# Nanobody variants against a DUF7674 domain-containing protein

Target, a DUF7674 domain-containing protein from Chitinophagaceae: MITRYEVPVLLKATIPDLQQTCMPAKASLEIYVAMNSFTDLTRHAVEDHNMNLAKRCFTLAEKLYREGDSLVKLLIENCFVYSFSLFMPKDRHEMLIVESMIPASLYNLYVKQVSASGC

Starting nanobody, numbered sequentially rather than by an antibody scheme: QVQLVETGGGLVQAGGSLRLSCAASGNISSIGVMGWFRQAPGKQRELVAAINIYLRTDYADSVKGRFTISRDNTKGSVYLQMNSLKPEDTAVYYCAAFSIDDNYNYNLYWGRGTQVTVSS

This is the structural model for those sequences.
Amino acid sequence: MITRYEVPVLLKATIPDLQQTCMPAKASLEIYVAMNSFTDLTRHAVEDHNMNLAKRCFTLAEKLYREGDSLVKLLIENCFVYSFSLFMPKDRHEMLIVESMIPASLYNLYVKQVSASGC
Amino acid sequence: QVQLVETGGGLVQAGGSLRLSCAASGNISSIGVMGWFRQAPGKQRELVAAINIYLRTDYADSVKGRFTISRDNTKGSVYLQMNSLKPEDTAVYYCAAFSIDDNYNYNLYWGRGTQVTVSS
Repeated sequence: MITRYEVPVLLKATIPDLQQTCMPAKASLEIYVAMNSFTDLTRHAVEDHNMNLAKRCFTLAEKLYREGDSLVKLLIENCFVYSFSLFMPKDRHEMLIVESMIPASLYNLYVKQVSASGC
Repeated sequence: QVQLVETGGGLVQAGGSLRLSCAASGNISSIGVMGWFRQAPGKQRELVAAINIYLRTDYADSVKGRFTISRDNTKGSVYLQMNSLKPEDTAVYYCAAFSIDDNYNYNLYWGRGTQVTVSS
């Protein structure tokens, strides 16, 4: 199980672009800053057509969702996955490519969120 | 490390139907998007239809309502049902597969192509 206290270190070790993220003084708040930085990096990777970085980010997010503690799982669903609607490409062809890079467990969460918002 | 083999091309009368098949082999689990492109003599290759692993689709405007793409993820196969064929649909049709492998490399694979000829 990956705890909320391990996530900031894991993200920085796995994705070097996150090594410059400034952490808050309280250790209990580090997960929120780390998750926001990770989400922003993923959005920029998609927007900049950096498919390699985007796939790495989606793959790591799936690992965090699968193996994370209850707060880590909650943040992946409600912060990371929730952000997908904000950065999906408008071009239909590119959108198909980006969707295909999203692991099934995260894609299912996204689809449920989009369907629920239509009520 | 992905190989694509098309079948189902041929000669058909205008208004007729044809079904193209494409079988992928090799590392089929890495294939996120499959589709069909076509190239008529003297023209650029153009997208006809694409489908991803979640069965979401995209079609060229010129074929919407007439062509249907489908995909079998377990077999690694993609199909193009072409109805209401027109002489303007005459082209070499290429199967294509887009993959991102375990090293995060982006790869685009092409089949050899199959001729579709629509006579008036």

All structures and changes in binding described here are computed, not measured.

## Tyr104Gln

Binder Tyr104, in CDR3, lies against target Lys55 and Arg56 and makes a backbone hydrogen bond to target Asn52. The Tyr104Gln variant's predicted grip is looser than the starting design's. No reliable complex emerges, possibly because glutamine offers less packing surface than the ring.

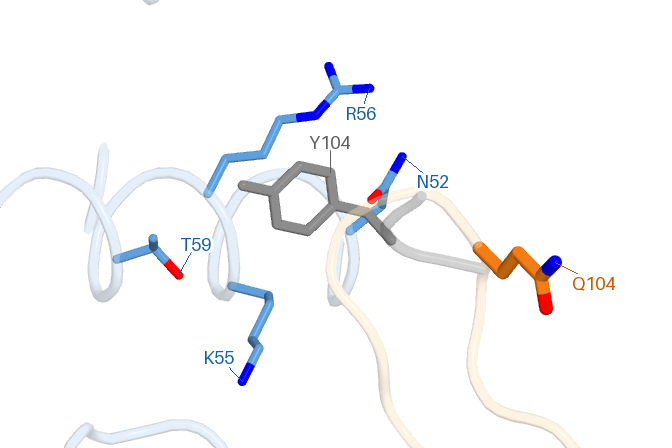
Tyr104Gln, with the old side chain gray, the new one orange, and target Asn52, Lys55 and Arg56 blue. Dashes in these pictures mark polar contacts in a single prediction; the description keeps to bonds found in a majority of the models.

## Ile53Ser

Binder Ile53, in CDR2, rests on target Ser100. Predicted binding strength for Ile53Ser seems lower than for the running best. The variant cannot be placed with confidence, and the small serine may leave a packing gap.

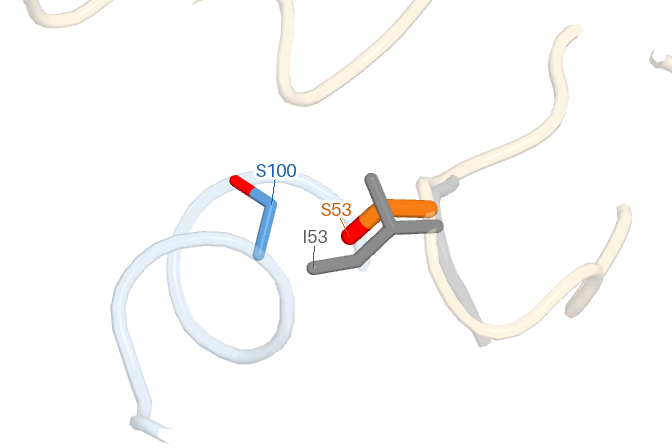
Ile53Ser beside target Ser100.

## Val33Met+Arg56Asp

Binder Val33, in CDR1, touches target Leu96 and Ile97, while binder Arg56, in CDR2, forms a salt bridge with target Glu99 near target Arg92. From what the model says, Val33Met+Arg56Asp likely diminishes binding. The pose is uncertain. Aspartate could repel Glu99, or methionine could crowd the hydrophobic patch.

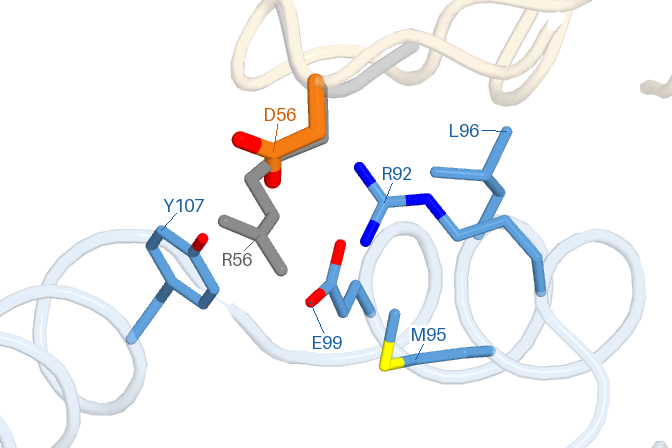
Arg56Asp laid onto the earlier pose, near target Arg92 and Glu99.

## Asn105Asp

Binder Asn105, in CDR3, only grazes target Asn52. Predicted affinity for Asn105Asp goes up, and this variant becomes the running best. The contact stays marginal and does not explain the gain, though a negative charge may suit the nearby target Lys55 and Arg56.

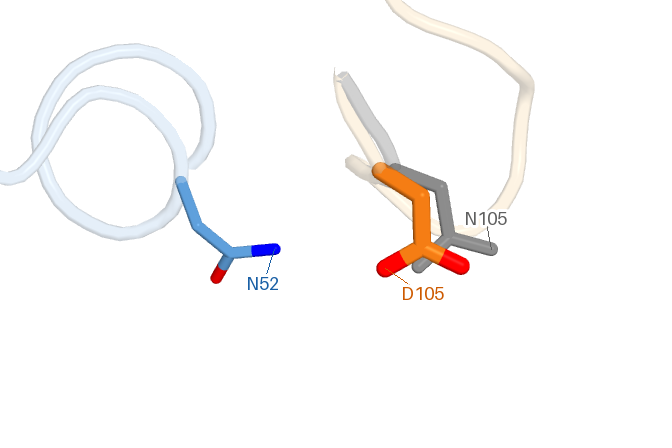
Asn105Asp beside target Asn52.

## Tyr106Leu

Binder Tyr106, in CDR3, leans on target Met51. The Tyr106Leu variant's modelled grip is looser than before. Leucine reaches target Met51 and Ile97, and binder Asn103 and Asp105 gain hydrogen bonds to target Asn52. These additions apparently do not compensate for the broad tyrosine ring.

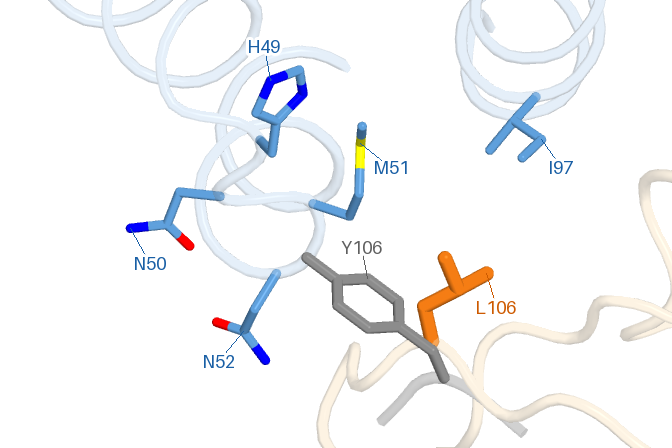
Tyr106Leu near target Met51, Asn52 and Ile97.

## Leu55Arg+Tyr106Leu

Binder Leu55, in CDR2, has no persistent target contact, whereas binder Tyr106 meets target Met51. Computed binding strength for Leu55Arg+Tyr106Leu seems far lower than for the running best. No dependable pose results. The loss exceeds that of Tyr106Leu alone, suggesting an unexplained cost of arginine in this combination.

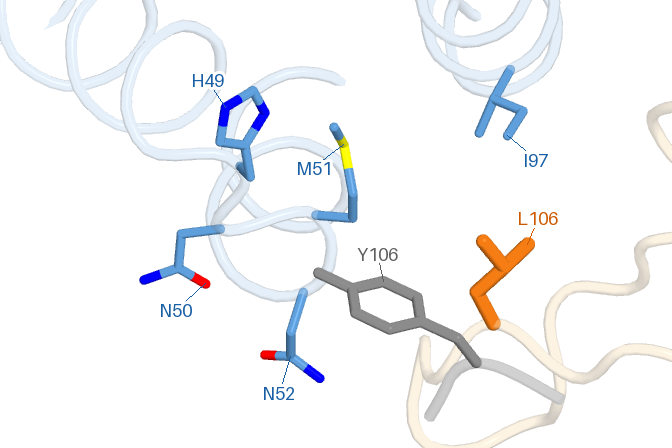
The pair's Tyr106Leu edit near target Met51 and Ile97.

## Ile53Lys

Lysine replaces binder Ile53, which touches target Ser100. According to the model, Ile53Lys likely diminishes binding. Lysine keeps that contact and adds a hydrogen bond to the Ser100 backbone. As with serine, losing a branched hydrophobic side chain may be the cost.

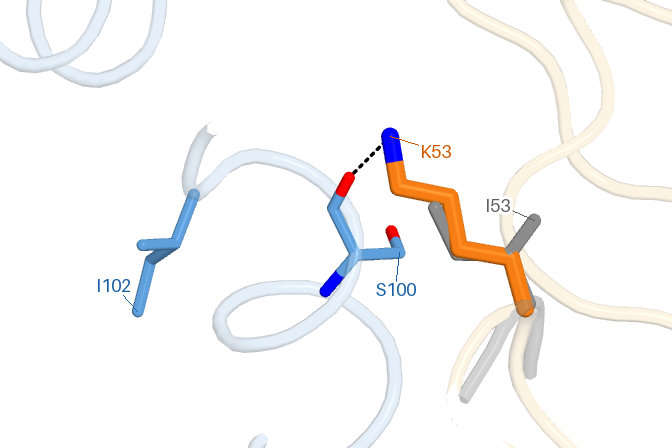
Ile53Lys beside target Ser100 and Ile102.

## Tyr54Arg

Binder Tyr54, in CDR2, nestles against target Glu99, Ala104 and Tyr107 and hydrogen-bonds to the backbone of target Ile102 and Ala104. Predicted affinity for Tyr54Arg goes down sharply. The complex is poorly defined. Flexible, charged arginine probably cannot reproduce a flat ring with a precisely placed hydroxyl.

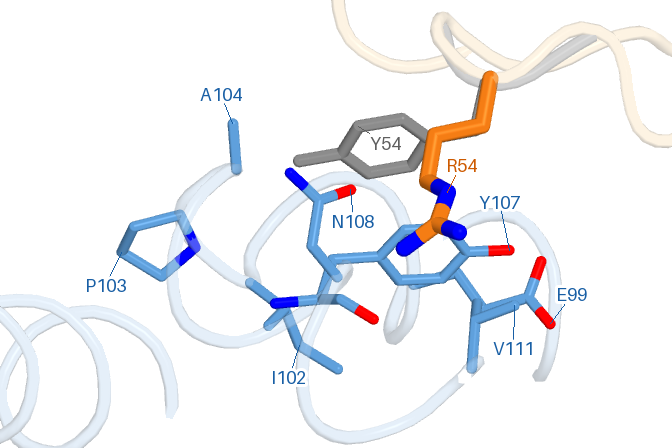
Tyr54Arg laid onto the earlier pose, near target Glu99, Ala104 and Tyr107.

## Asp105Ser

Binder Asp105 brushes target Asn52. The Asp105Ser variant's predicted grip is looser than before. Serine makes no lasting target contact. Both neutral residues at this position trail aspartate, consistent with a benefit from its charge.

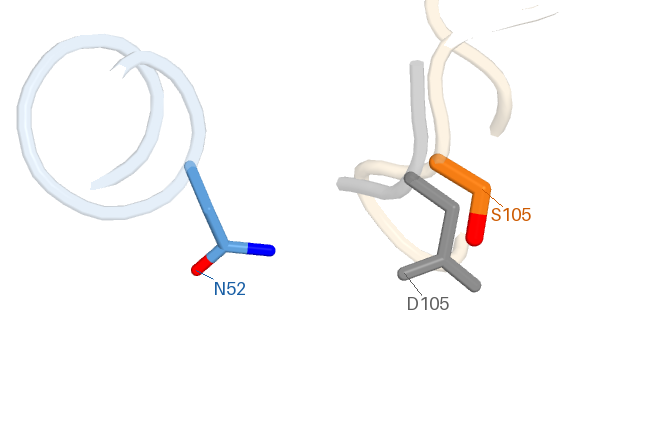
Asp105Ser beside target Asn52.

## Tyr104Leu

Binder Tyr104 lies along target Asn52, Lys55 and Arg56, with a backbone hydrogen bond to the first. Modelled binding strength for Tyr104Leu seems lower than for the running best. Leucine retains all these contacts, so they do not explain the loss. A ring may cover the long cationic side chains better.

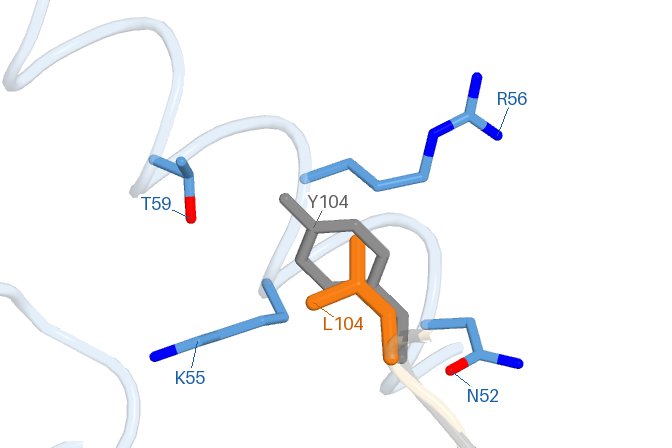
Tyr104Leu against target Asn52, Lys55 and Arg56.

## Asn52Ser+Tyr104Phe

The binder's own Asn52, in CDR2, touches target Leu96 and hydrogen-bonds to its backbone and to target Glu99. Binder Tyr104 contacts target Asn52, Lys55 and Arg56. The model indicates that Asn52Ser+Tyr104Phe likely diminishes binding greatly. No trustworthy pose remains. Serine's shorter reach, the missing tyrosine hydroxyl or both could be responsible.

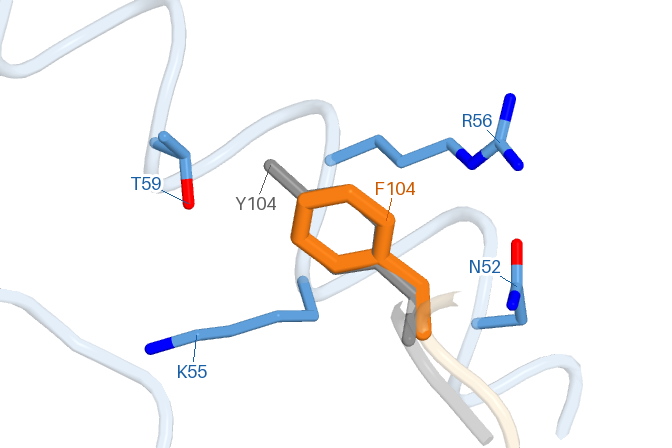
Tyr104Phe near target Asn52, Lys55 and Arg56.

## Tyr54Gln+Tyr106Phe

Binder Tyr54 sits among target Glu99, Ala104 and Tyr107, and binder Tyr106 on target Met51. Predicted affinity for Tyr54Gln+Tyr106Phe falls steeply. The binder's placement is unclear. Losing the ring at position 54 is a plausible cause, but the edits are not separated.

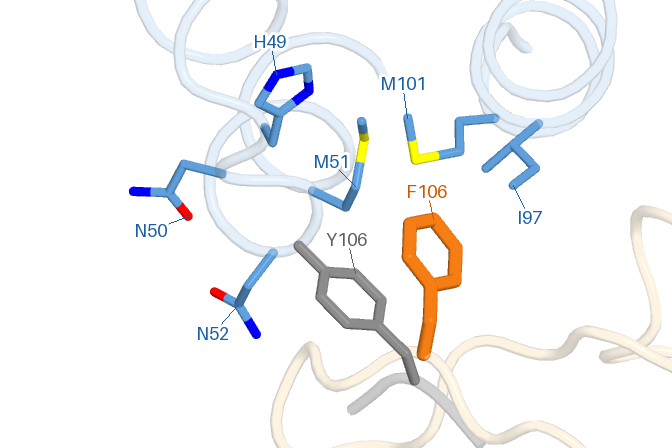
Tyr106Phe laid onto the earlier pose, near target Met51 and Ile97.

## Tyr54Val+Arg56Met

Binder Tyr54 and Arg56 both touch target Glu99, the arginine forming a salt bridge. The Tyr54Val+Arg56Met variant's computed grip is much looser than before. No convincing complex forms. The pair removes both the tyrosine's hydrogen-bonding group and the bridging charge, and either loss may matter.

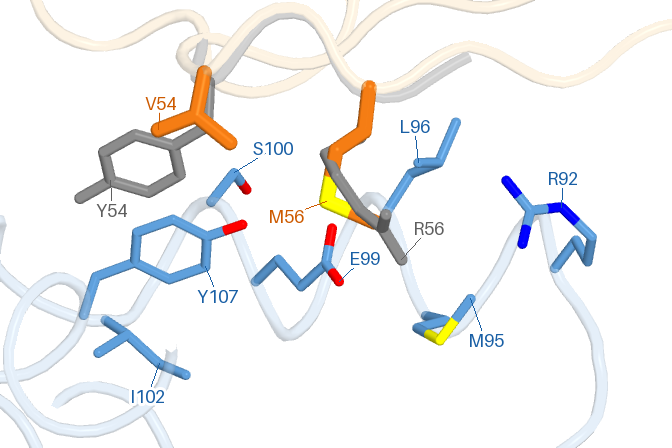
Tyr54Val+Arg56Met laid onto the earlier pose, near target Arg92, Glu99 and Tyr107.

## Asn103Gln+Tyr106Ile

In CDR3, binder Asn103 skims target Asn52, and binder Tyr106 rests on target Met51. Predicted binding strength for Asn103Gln+Tyr106Ile seems far lower than for the running best. The new contacts are uncertain. Ring loss may hurt as with Tyr106Leu, although glutamine could contribute.

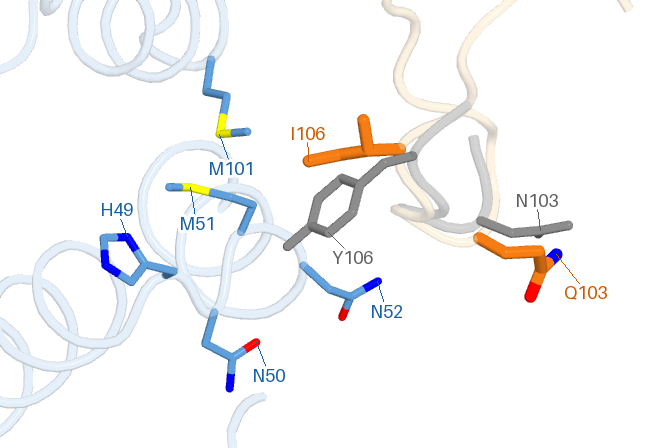
Asn103Gln+Tyr106Ile near target Met51 and Asn52.

## Tyr54Leu

Leucine replaces binder Tyr54, which hydrogen-bonds to the target backbone at Ile102 and Ala104. From what the model says, Tyr54Leu likely weakens binding severely. No reliable pose is found. Hydrophobic bulk alone appears insufficient here, supporting a role for the ring, its hydroxyl or both.

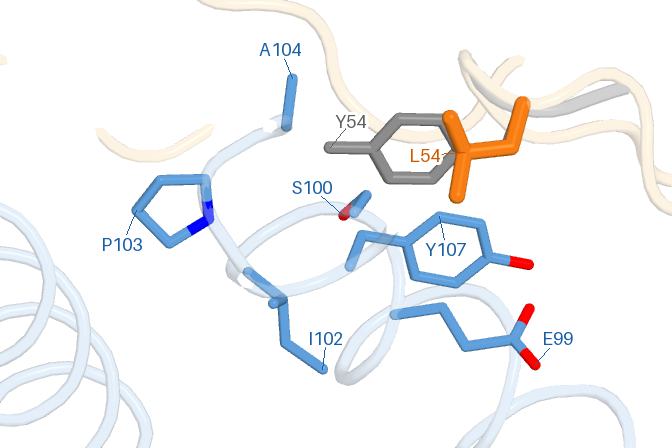
Tyr54Leu laid onto the earlier pose, near target Ile102, Ala104 and Tyr107.

## Asn52Tyr

Binder Asn52 hydrogen-bonds to target Glu99 and the backbone of target Leu96. Predicted affinity for Asn52Tyr drops sharply. The variant has no well-defined placement. Tyrosine is probably too large to preserve this close polar fit.

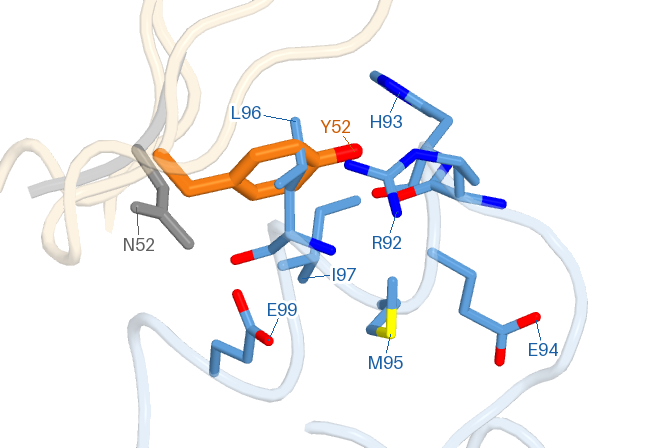
Asn52Tyr laid onto the earlier pose, near target Leu96 and Glu99.

## Leu55Arg+Phe98Tyr

Binder Leu55 lacks a regular target partner, while binder Phe98, in CDR3, touches target Ile97. The Leu55Arg+Phe98Tyr variant's predicted grip is much tighter than before, and both edits join Asn105Asp in the running best. Tyr98 keeps the Ile97 contact and adds packing and a hydrogen bond with target His93, while Arg55 makes no stable contact. The added hydroxyl is a plausible explanation, but neither edit is tested alone.

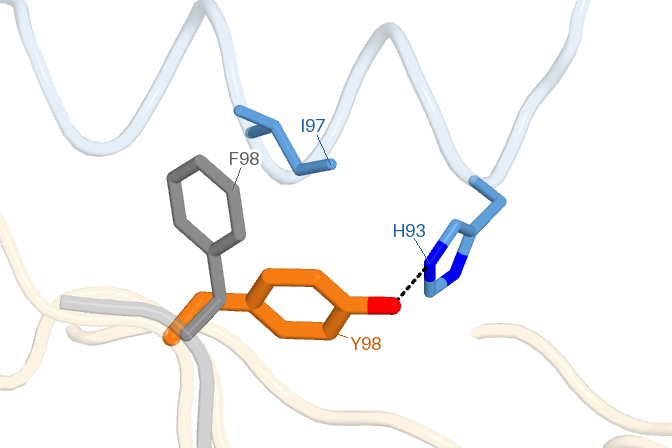
Phe98Tyr beside target His93 and Ile97.

## Arg56Glu

Binder Arg56 pairs with target Glu99 despite the like charge of target Arg92 nearby. Computed binding strength for Arg56Glu seems far lower than for the running best. The pose becomes unreliable. Turning the salt bridge into a repulsion probably outweighs any attraction to Arg92.

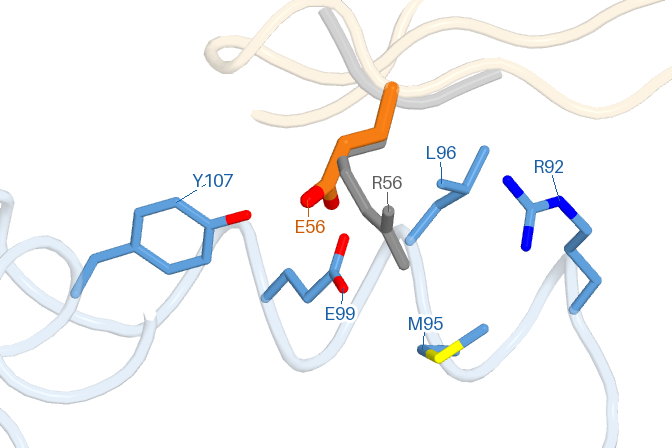
Arg56Glu laid onto the earlier pose, near target Arg92 and Glu99.

## Leu108Ile

Binder Leu108, in CDR3, has no sustained target contact. According to the model, Leu108Ile likely enhances binding, and the edit is kept. Isoleucine also lacks such a contact, but binder Arg56 now reaches target Leu96. The effect may be indirect, and the contacts do not establish its cause.

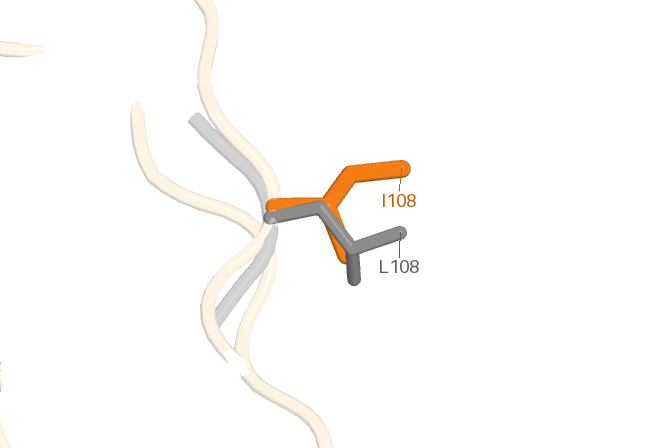
Leu108Ile, with no target residue close enough to be drawn.

## Leu55Arg+Phe98Tyr+Asn105Asp+Leu108Ile

The best design overall carries these four edits. It has a confidently modelled interface and is predicted to bind far better than the starting nanobody.

Final sequence: QVQLVETGGGLVQAGGSLRLSCAASGNISSIGVMGWFRQAPGKQRELVAAINIYRRTDYADSVKGRFTISRDNTKGSVYLQMNSLKPEDTAVYYCAAYSIDDNYDYNIYWGRGTQVTVSS

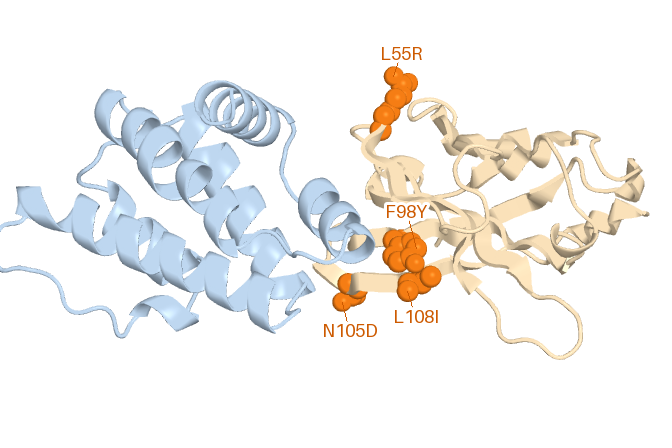
The final complex, with the target pale blue, the binder pale orange and the side chains that differ from the start as orange spheres.

On this mostly helical site, the predictions favor keeping the binder's CDR2 contacts: compact, polar Asn52 at target Leu96 and Glu99, hydrophobic Ile53 at target Ser100, Tyr54 for packing and hydrogen bonds to the target backbone, and positive Arg56 opposite target Glu99. Binder Val33 adds hydrophobic contact with target Leu96 and Ile97.

In CDR3, they favor tyrosines at position 98 against target His93 and Ile97, at 104 against target Lys55 and Arg56, and at 106 against target Met51 and Ile97. Binder Tyr98 is supported only together with Arg55, while binder Asp105 and Ile108 are favored despite little direct contact.

The predictions disfavor non-aromatic replacements for the contacting tyrosines, a bulky residue at binder position 52, serine or lysine at 53, and a negative charge at 56. Extra hydrogen bonds do not by themselves improve predicted binding when a well-fitting side chain is given up.